# Designing a minibinder against a Paenibacillus PAAR protein

The target is a PAAR motif-containing protein from Paenibacillus, or possibly a single domain of it.

Target sequence: MAEMAYKGARTNPSVASNHVRKYRYVEGNTCLREREDGSCAKYNEVRETDYTDAYISGVINSDRVSNVFVNGRPVACTGDSVTETESYSLGGWKLDYSDEGGTGHITGGSSTVYVNGRQVATAGSSVTTHARTTTTIAEGSSNVHIN

The binder is a 73-residue minibinder.

Starting sequence: MPTFTMKDKNGNVLVLPIPDNVELFVGPDPNDPGSLVFEVRRGDVAKGTVPAKDADEAERELKKAIAELLAAQ

Structure prediction before any mutation:
Amino acid sequence: MAEMAYKGARTNPSVASNHVRKYRYVEGNTCLREREDGSCAKYNEVRETDYTDAYISGVINSDRVSNVFVNGRPVACTGDSVTETESYSLGGWKLDYSDEGGTGHITGGSSTVYVNGRQVATAGSSVTTHARTTTTIAEGSSNVHIN
Amino acid sequence: MPTFTMKDKNGNVLVLPIPDNVELFVGPDPNDPGSLVFEVRRGDVAKGTVPAKDADEAERELKKAIAELLAAQ
Repeated sequence: MAEMAYKGARTNPSVASNHVRKYRYVEGNTCLREREDGSCAKYNEVRETDYTDAYISGVINSDRVSNVFVNGRPVACTGDSVTETESYSLGGWKLDYSDEGGTGHITGGSSTVYVNGRQVATAGSSVTTHARTTTTIAEGSSNVHIN
Repeated sequence: MPTFTMKDKNGNVLVLPIPDNVELFVGPDPNDPGSLVFEVRRGDVAKGTVPAKDADEAERELKKAIAELLAAQ
């Protein structure tokens, strides 16, 4: 028995390893400007690139159903989208590239309850994130359980 | 048009076509938490159904309730 999921339910956090690109400049070895005494007043800079993890949070949608409800919210089904946001720590580096977020999809659901041929999703149903990691739906109706 | 489908404990299948102007609400049976109670609504008008013995009876009762909602206006 699992709790029936609905629009607005959250996914469990997912970690996408090395999904955010960051950069910094470090001092190089080439002198660009000398002082009158021959010492170097300014060195070149070298660009350094590295990666950090993205932490993905999601809120599920009900894209295909608008008139079937559980606890007053539209039910969610396999194939429905998940609106996702990334968070990350740059550790003093500058952001080079991040998705900032994206769209995941519900990939698992109930074997017994369907809407339009798609399984109704539950707490614990699988979700594939926009970064192609796997997580699950974290919550559903506390009062409605399905097999 | 959305179609709600559900298997009961015996493997019988409830198949309910739901017109776009009809809403289906699914909730627990307060007297049997392992069972479901259904309500169909059209605007402010609601028709509930008592949990049926099996999926075939539930399907007939819900289809009848939907037909009555559509005929009321």

The site on the target includes two short strand segments, Val68 to Val70 and Val113 to Val115. Loops supply the flanking Asn67, Asn71, Gly72, Thr112 and Asn116, along with Met4 and the stretch from Asn143 to Ile146.

All structures and binding effects here come from computer modelling rather than measurement. Each variant is built on the best design so far, called the incumbent. The first incumbent is the starting design, which has no reliable placement on the target.

## 1. K7L

With K7L, predicted binding is essentially unchanged. The substitution trades a charged side chain in the binder's first strand for a hydrophobic one. Neither design docks convincingly, so there are no contacts to compare, and the starting design stays.

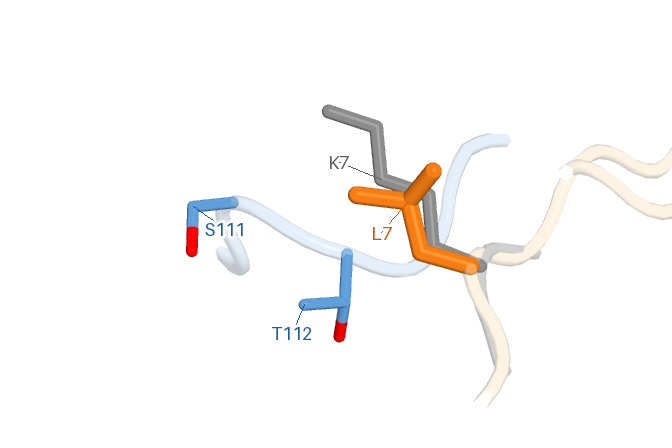
K7L near target Ser111 and Thr112, with the old side chain in gray, the new one in orange and target residues in blue. These views use one predicted model apiece and draw its polar contacts as dashes; the text counts only contacts that most of the models share.

## 2. T5W, M6Q and P19H

Computed binding goes down with T5W, M6Q and P19H. The first strand gains a bulky indole and a polar amide, while a loop loses its rigid proline. The binder still has no dependable pose, so contacts cannot explain the loss. None of the substitutions is kept.

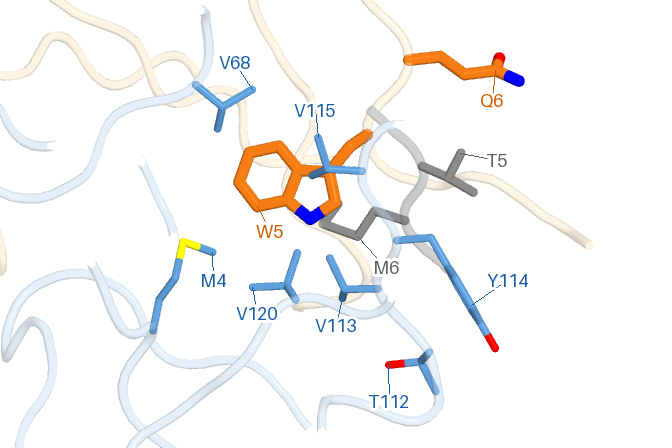
T5W and M6Q, shown with target residues including Val68 and Thr112 to Val115.

## 3. F25N and V26I

F25N and V26I, neighbors in the third strand, bring a large predicted gain. The binder now has a well-defined pose. Its Asn25 rests against target Phe69 and hydrogen-bonds to the backbone of target Asn71 and Gly72. Its Ile26 touches target Met4 and makes main-chain hydrogen bonds with target Phe69 and Asn71.

An amide suits exposed backbone, and isoleucine favors strand geometry while offering more hydrophobic surface than valine. Either could contribute, but their effects are not separated here. This variant becomes the incumbent.

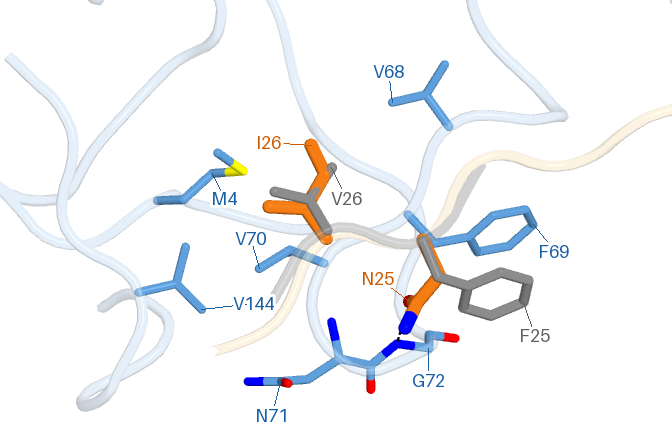
F25N and V26I among target Met4, Val68 to Gly72, and Val144.

## 4. F4Q and K7Y

Predicted binding is far weaker with F4Q and K7Y. In the incumbent's first strand, Phe4 lies against target Val113, while Lys7 touches target Thr112 and pairs with its backbone. The variant can no longer be placed with confidence. Putting a polar amide beside a valine may remove useful hydrophobic packing, though the new tyrosine could also be responsible. Both are discarded.

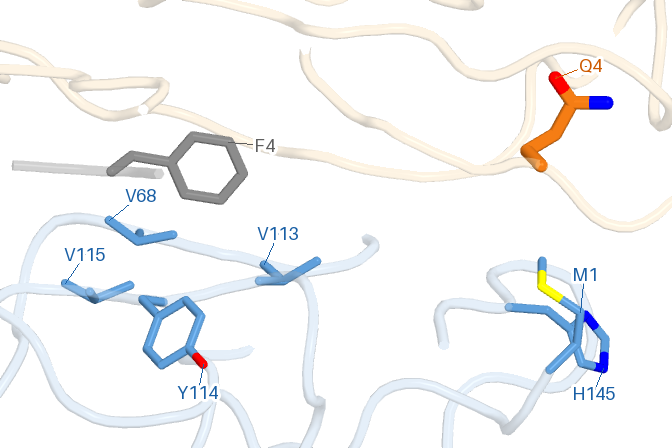
F4Q, with the variant laid onto the earlier design's pose, near target Val68, Val113, Tyr114 and Val115.

## 5. E23R

Predicted affinity is higher with E23R, a charge reversal in the third strand. Binder Glu23 touches target Asn67 and Phe69, whereas Arg23 touches only Phe69. Elsewhere, binder Phe4 gains contact with target Val68. Arginine's long side chain and flat cationic tip can sit well against an aromatic ring, which may account for the gain. Arg23 is carried forward.

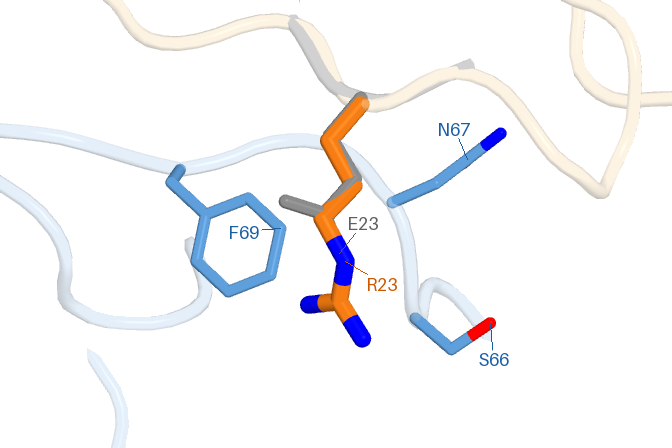
E23R beside target Ser66, Asn67 and Phe69.

## 6. T3S, V22T and L24F

Together, T3S, V22T and L24F cause a large predicted loss. All three original residues bond through their backbones: binder Thr3 to target Asn116, loop residue Val22 to target Asn67, and third-strand Leu24 to target Asn67 and Phe69. The variant has no trustworthy pose. The original side chains may help position those backbone segments, a job that a smaller, more polar or bulkier replacement could upset. The incumbent stands.

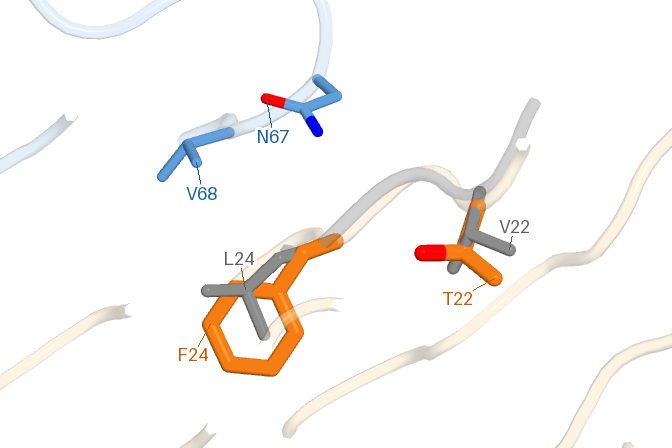
V22T and L24F next to target Asn67 and Val68.

## 7. T5V, K7H and P28Q

Computed binding goes down sharply with T5V, K7H and P28Q. Binder positions 5 and 7 keep their backbone pairing with target Tyr114 and Thr112, and Val5 adds packing against Tyr114. Binder Gln28 meets target Asn143, as the proline does. Elsewhere, binder Arg23 picks up target Asn67, and binder Phe4 loses target Val68. These modest shifts do not explain so large a drop, and the variant is set aside.

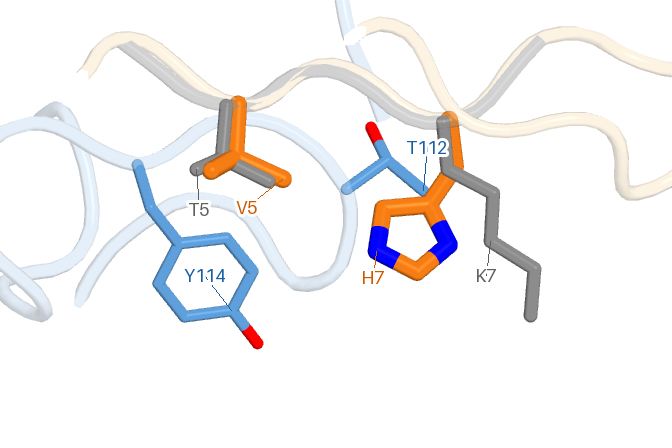
T5V and K7H alongside target Thr112 and Tyr114.

## 8. N25E

N25E makes predicted binding weaker. Like asparagine, the glutamate contacts target Phe69 and hydrogen-bonds to the backbone of target Asn71 and Gly72, and binder Leu24 even gains contact with target Val68. The contacts alone therefore give no reason for the loss. A short, neutral amide that can both donate and accept hydrogen bonds may fit this loop better than a longer, charged carboxylate. Asn25 stays.

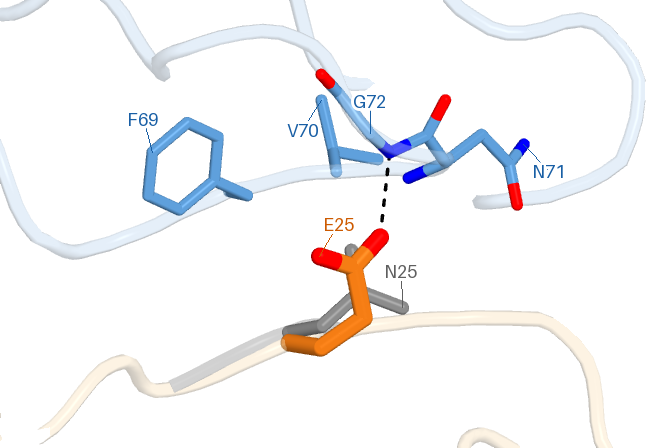
N25E with target Phe69, Val70, Asn71 and Gly72.

## 9. V22E

Predicted affinity is much lower with V22E. In the incumbent, the backbone of loop residue Val22 hydrogen-bonds to target Asn67; with glutamate, the whole pose becomes uncertain. Since that bond does not use the side chain, the effect is probably indirect, with valine helping to hold the loop in shape. The substitution is dropped.

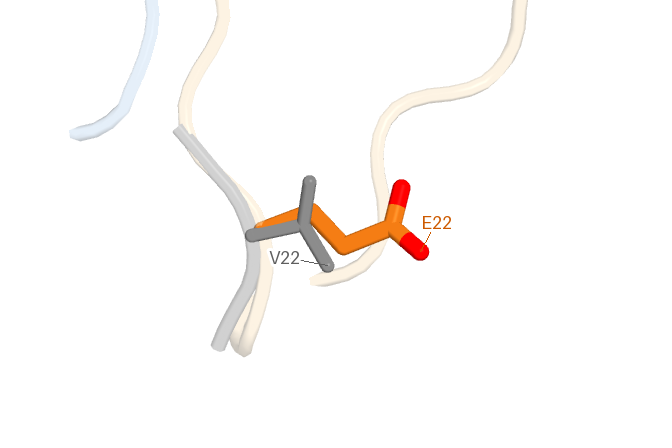
V22E, with no target residue close enough to be drawn.

## 10. L36Y

L36Y, in the fourth strand, gives a large predicted loss. Binder Leu36 makes a hydrophobic contact with target Val144, while the tyrosine variant finds no reliable docking position. A larger, rigid ring with a polar tip may fit poorly where an aliphatic side chain sits comfortably. Leucine is retained.

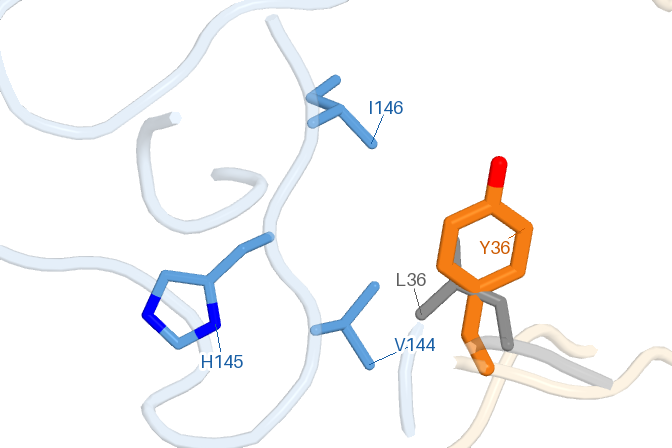
L36Y near target Val144, His145 and Ile146.

## 11. N25F and P28T

With N25F and P28T, predicted binding is much weaker. Binder Phe25 still lies against target Phe69 but loses the hydrogen bonds to target Asn71 and Gly72, while binder Thr28 keeps the contact with target Asn143. Backbone bonds also disappear between binder Ile26 and target Asn71, and between binder Pro19 and target Asn67. Binder Phe4 leaves target Val68, and binder Arg23 gains target Asn67.

This pattern suggests that the Asn25 amide helps secure the third strand, although P28T may share the blame. Neither substitution is adopted.

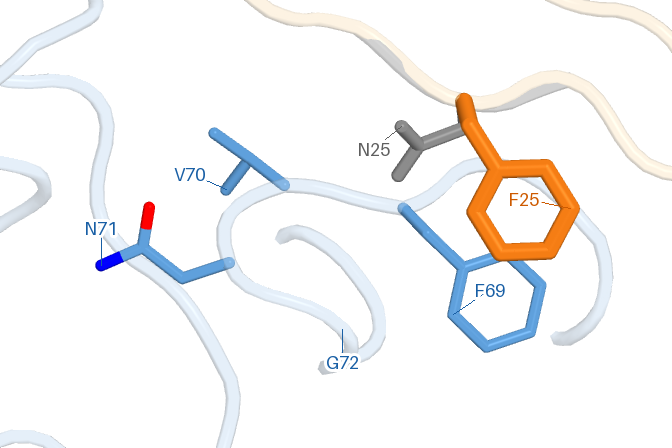
N25F beside the target segment from Phe69 to Gly72.

## 12. P19A and L36Q

Computed binding goes down steeply with P19A and L36Q. Binder Ala19 preserves the backbone bond to target Asn67, and binder Gln36 still reaches target Val144, so no missing contact explains the result. Glutamine may be a poor partner for a hydrophobic valine, or losing proline may loosen the loop. The incumbent is unchanged.

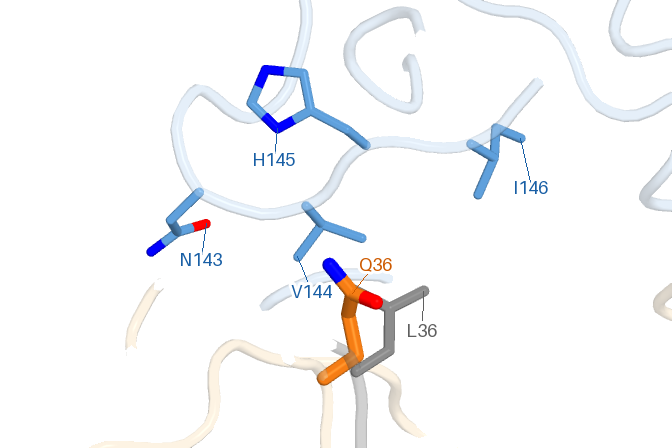
L36Q with the target stretch from Asn143 to Ile146.

## 13. M1G, N10D and R23E

Computed binding goes up with M1G, N10D and R23E. Binder residue 1 only grazes target Asn116 before and after, and loop residue 10 has no persistent target contact in either form. Binder Glu23 keeps the packing against target Phe69, while binder Phe4 loses target Val68.

The contacts do not account for the gain. All told, the binder becomes more negative, but arginine outperforms glutamate when position 23 alone changes in variant 5, so the reversal cannot simply be credited. All three substitutions enter the incumbent.

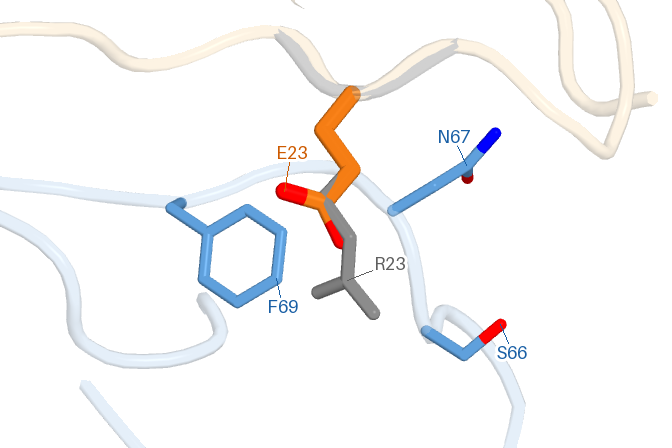
R23E near target Ser66, Asn67 and Phe69.

## 14. V22E, E23K and P28G

A large predicted loss follows from V22E, E23K and P28G. In the incumbent these positions contact target Asn67, Phe69 and Asn143, respectively; the variant has no credible pose. V22E has a similar effect alone in variant 9 and may be sufficient here, so little can be concluded about the lysine or the flexible glycine. None is carried forward.

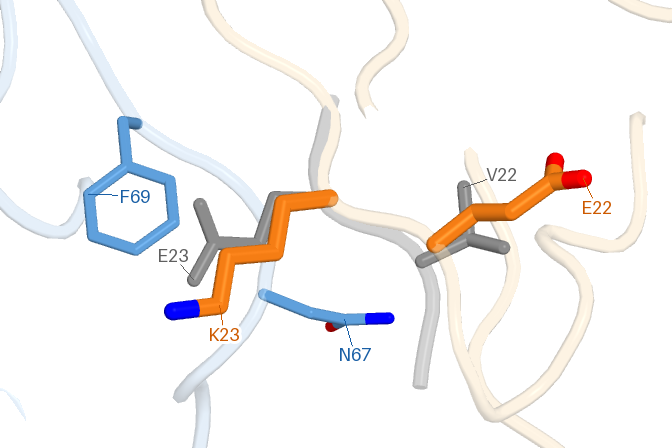
V22E and E23K, shown with target Asn67 and Phe69.

## 15. E23D

E23D leaves predicted affinity about the same. Aspartate keeps the negative charge and, although shorter, still rests against target Phe69. The exact reach of this side chain seems to matter little. The incumbent keeps Glu23.

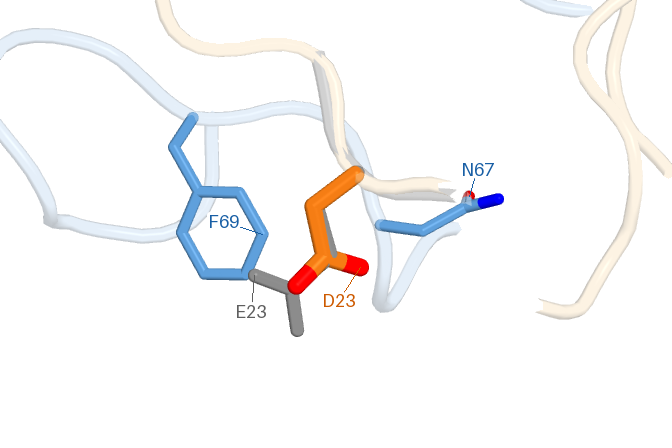
E23D next to target Asn67 and Phe69.

## 16. T3L, M6S and P28L

Predicted binding is far weaker with T3L, M6S and P28L. Binder Leu3 retains the backbone bonding to target Asn116, and binder Leu28 still meets target Asn143. The clearest change is at binder position 6, where methionine packs against target Val113 but serine only brushes Thr112 and Val113. Lost hydrophobic packing is a plausible cause, though it is not isolated from the other substitutions. The variant is rejected.

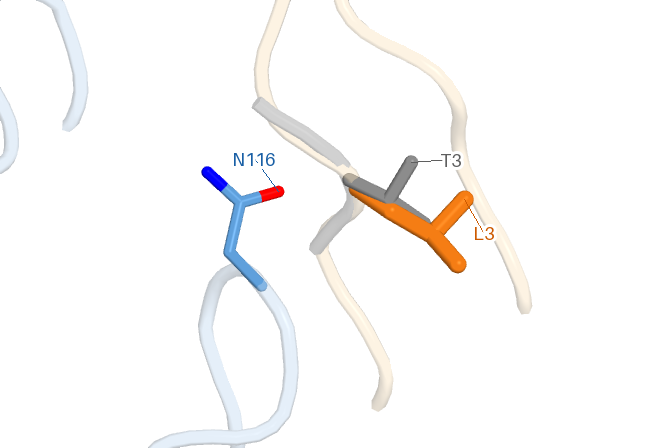
T3L beside target Asn116.

## What this target wants from a binder

The best design overall is variant 13, which differs from the start by M1G, N10D, F25N and V26I. Its predicted binding is far stronger than the starting design's, and its interface is modelled with confidence.

Final sequence: GPTFTMKDKDGNVLVLPIPDNVELNIGPDPNDPGSLVFEVRRGDVAKGTVPAKDADEAERELKKAIAELLAAQ

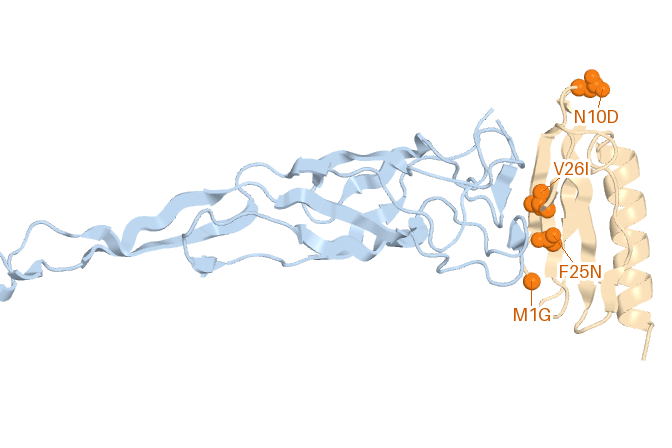
The whole final complex, with the target in pale blue, the binder in pale orange and the side chains that differ from the start as orange spheres.

The predictions favor a binder that pairs backbone to backbone with both target segments. The binder's first strand uses Thr3, Thr5 and Lys7 to meet target Asn116, Tyr114 and Thr112. Its third strand uses Leu24 and Ile26 to meet target Asn67, Phe69 and Asn71.

Among side chains, they favor a short, neutral amide at binder position 25, facing the backbone of target Asn71 and Gly72. Hydrophobic residues complete the favored interface: binder Phe4 and Met6 against target Val113, Ile26 against target Met4, and Leu36 against target Val144. Valine is preferred at binder position 22, probably to support the loop. Position 23 is more permissive, with arginine, glutamate and aspartate all able to contact target Phe69.

The predictions argue directly against glutamate at binder position 22 or 25 and tyrosine at 36. They also discourage polar residues at 4, 6 and 36, phenylalanine at 25, and replacing Pro19 or Pro28, although that evidence comes only from combined substitutions.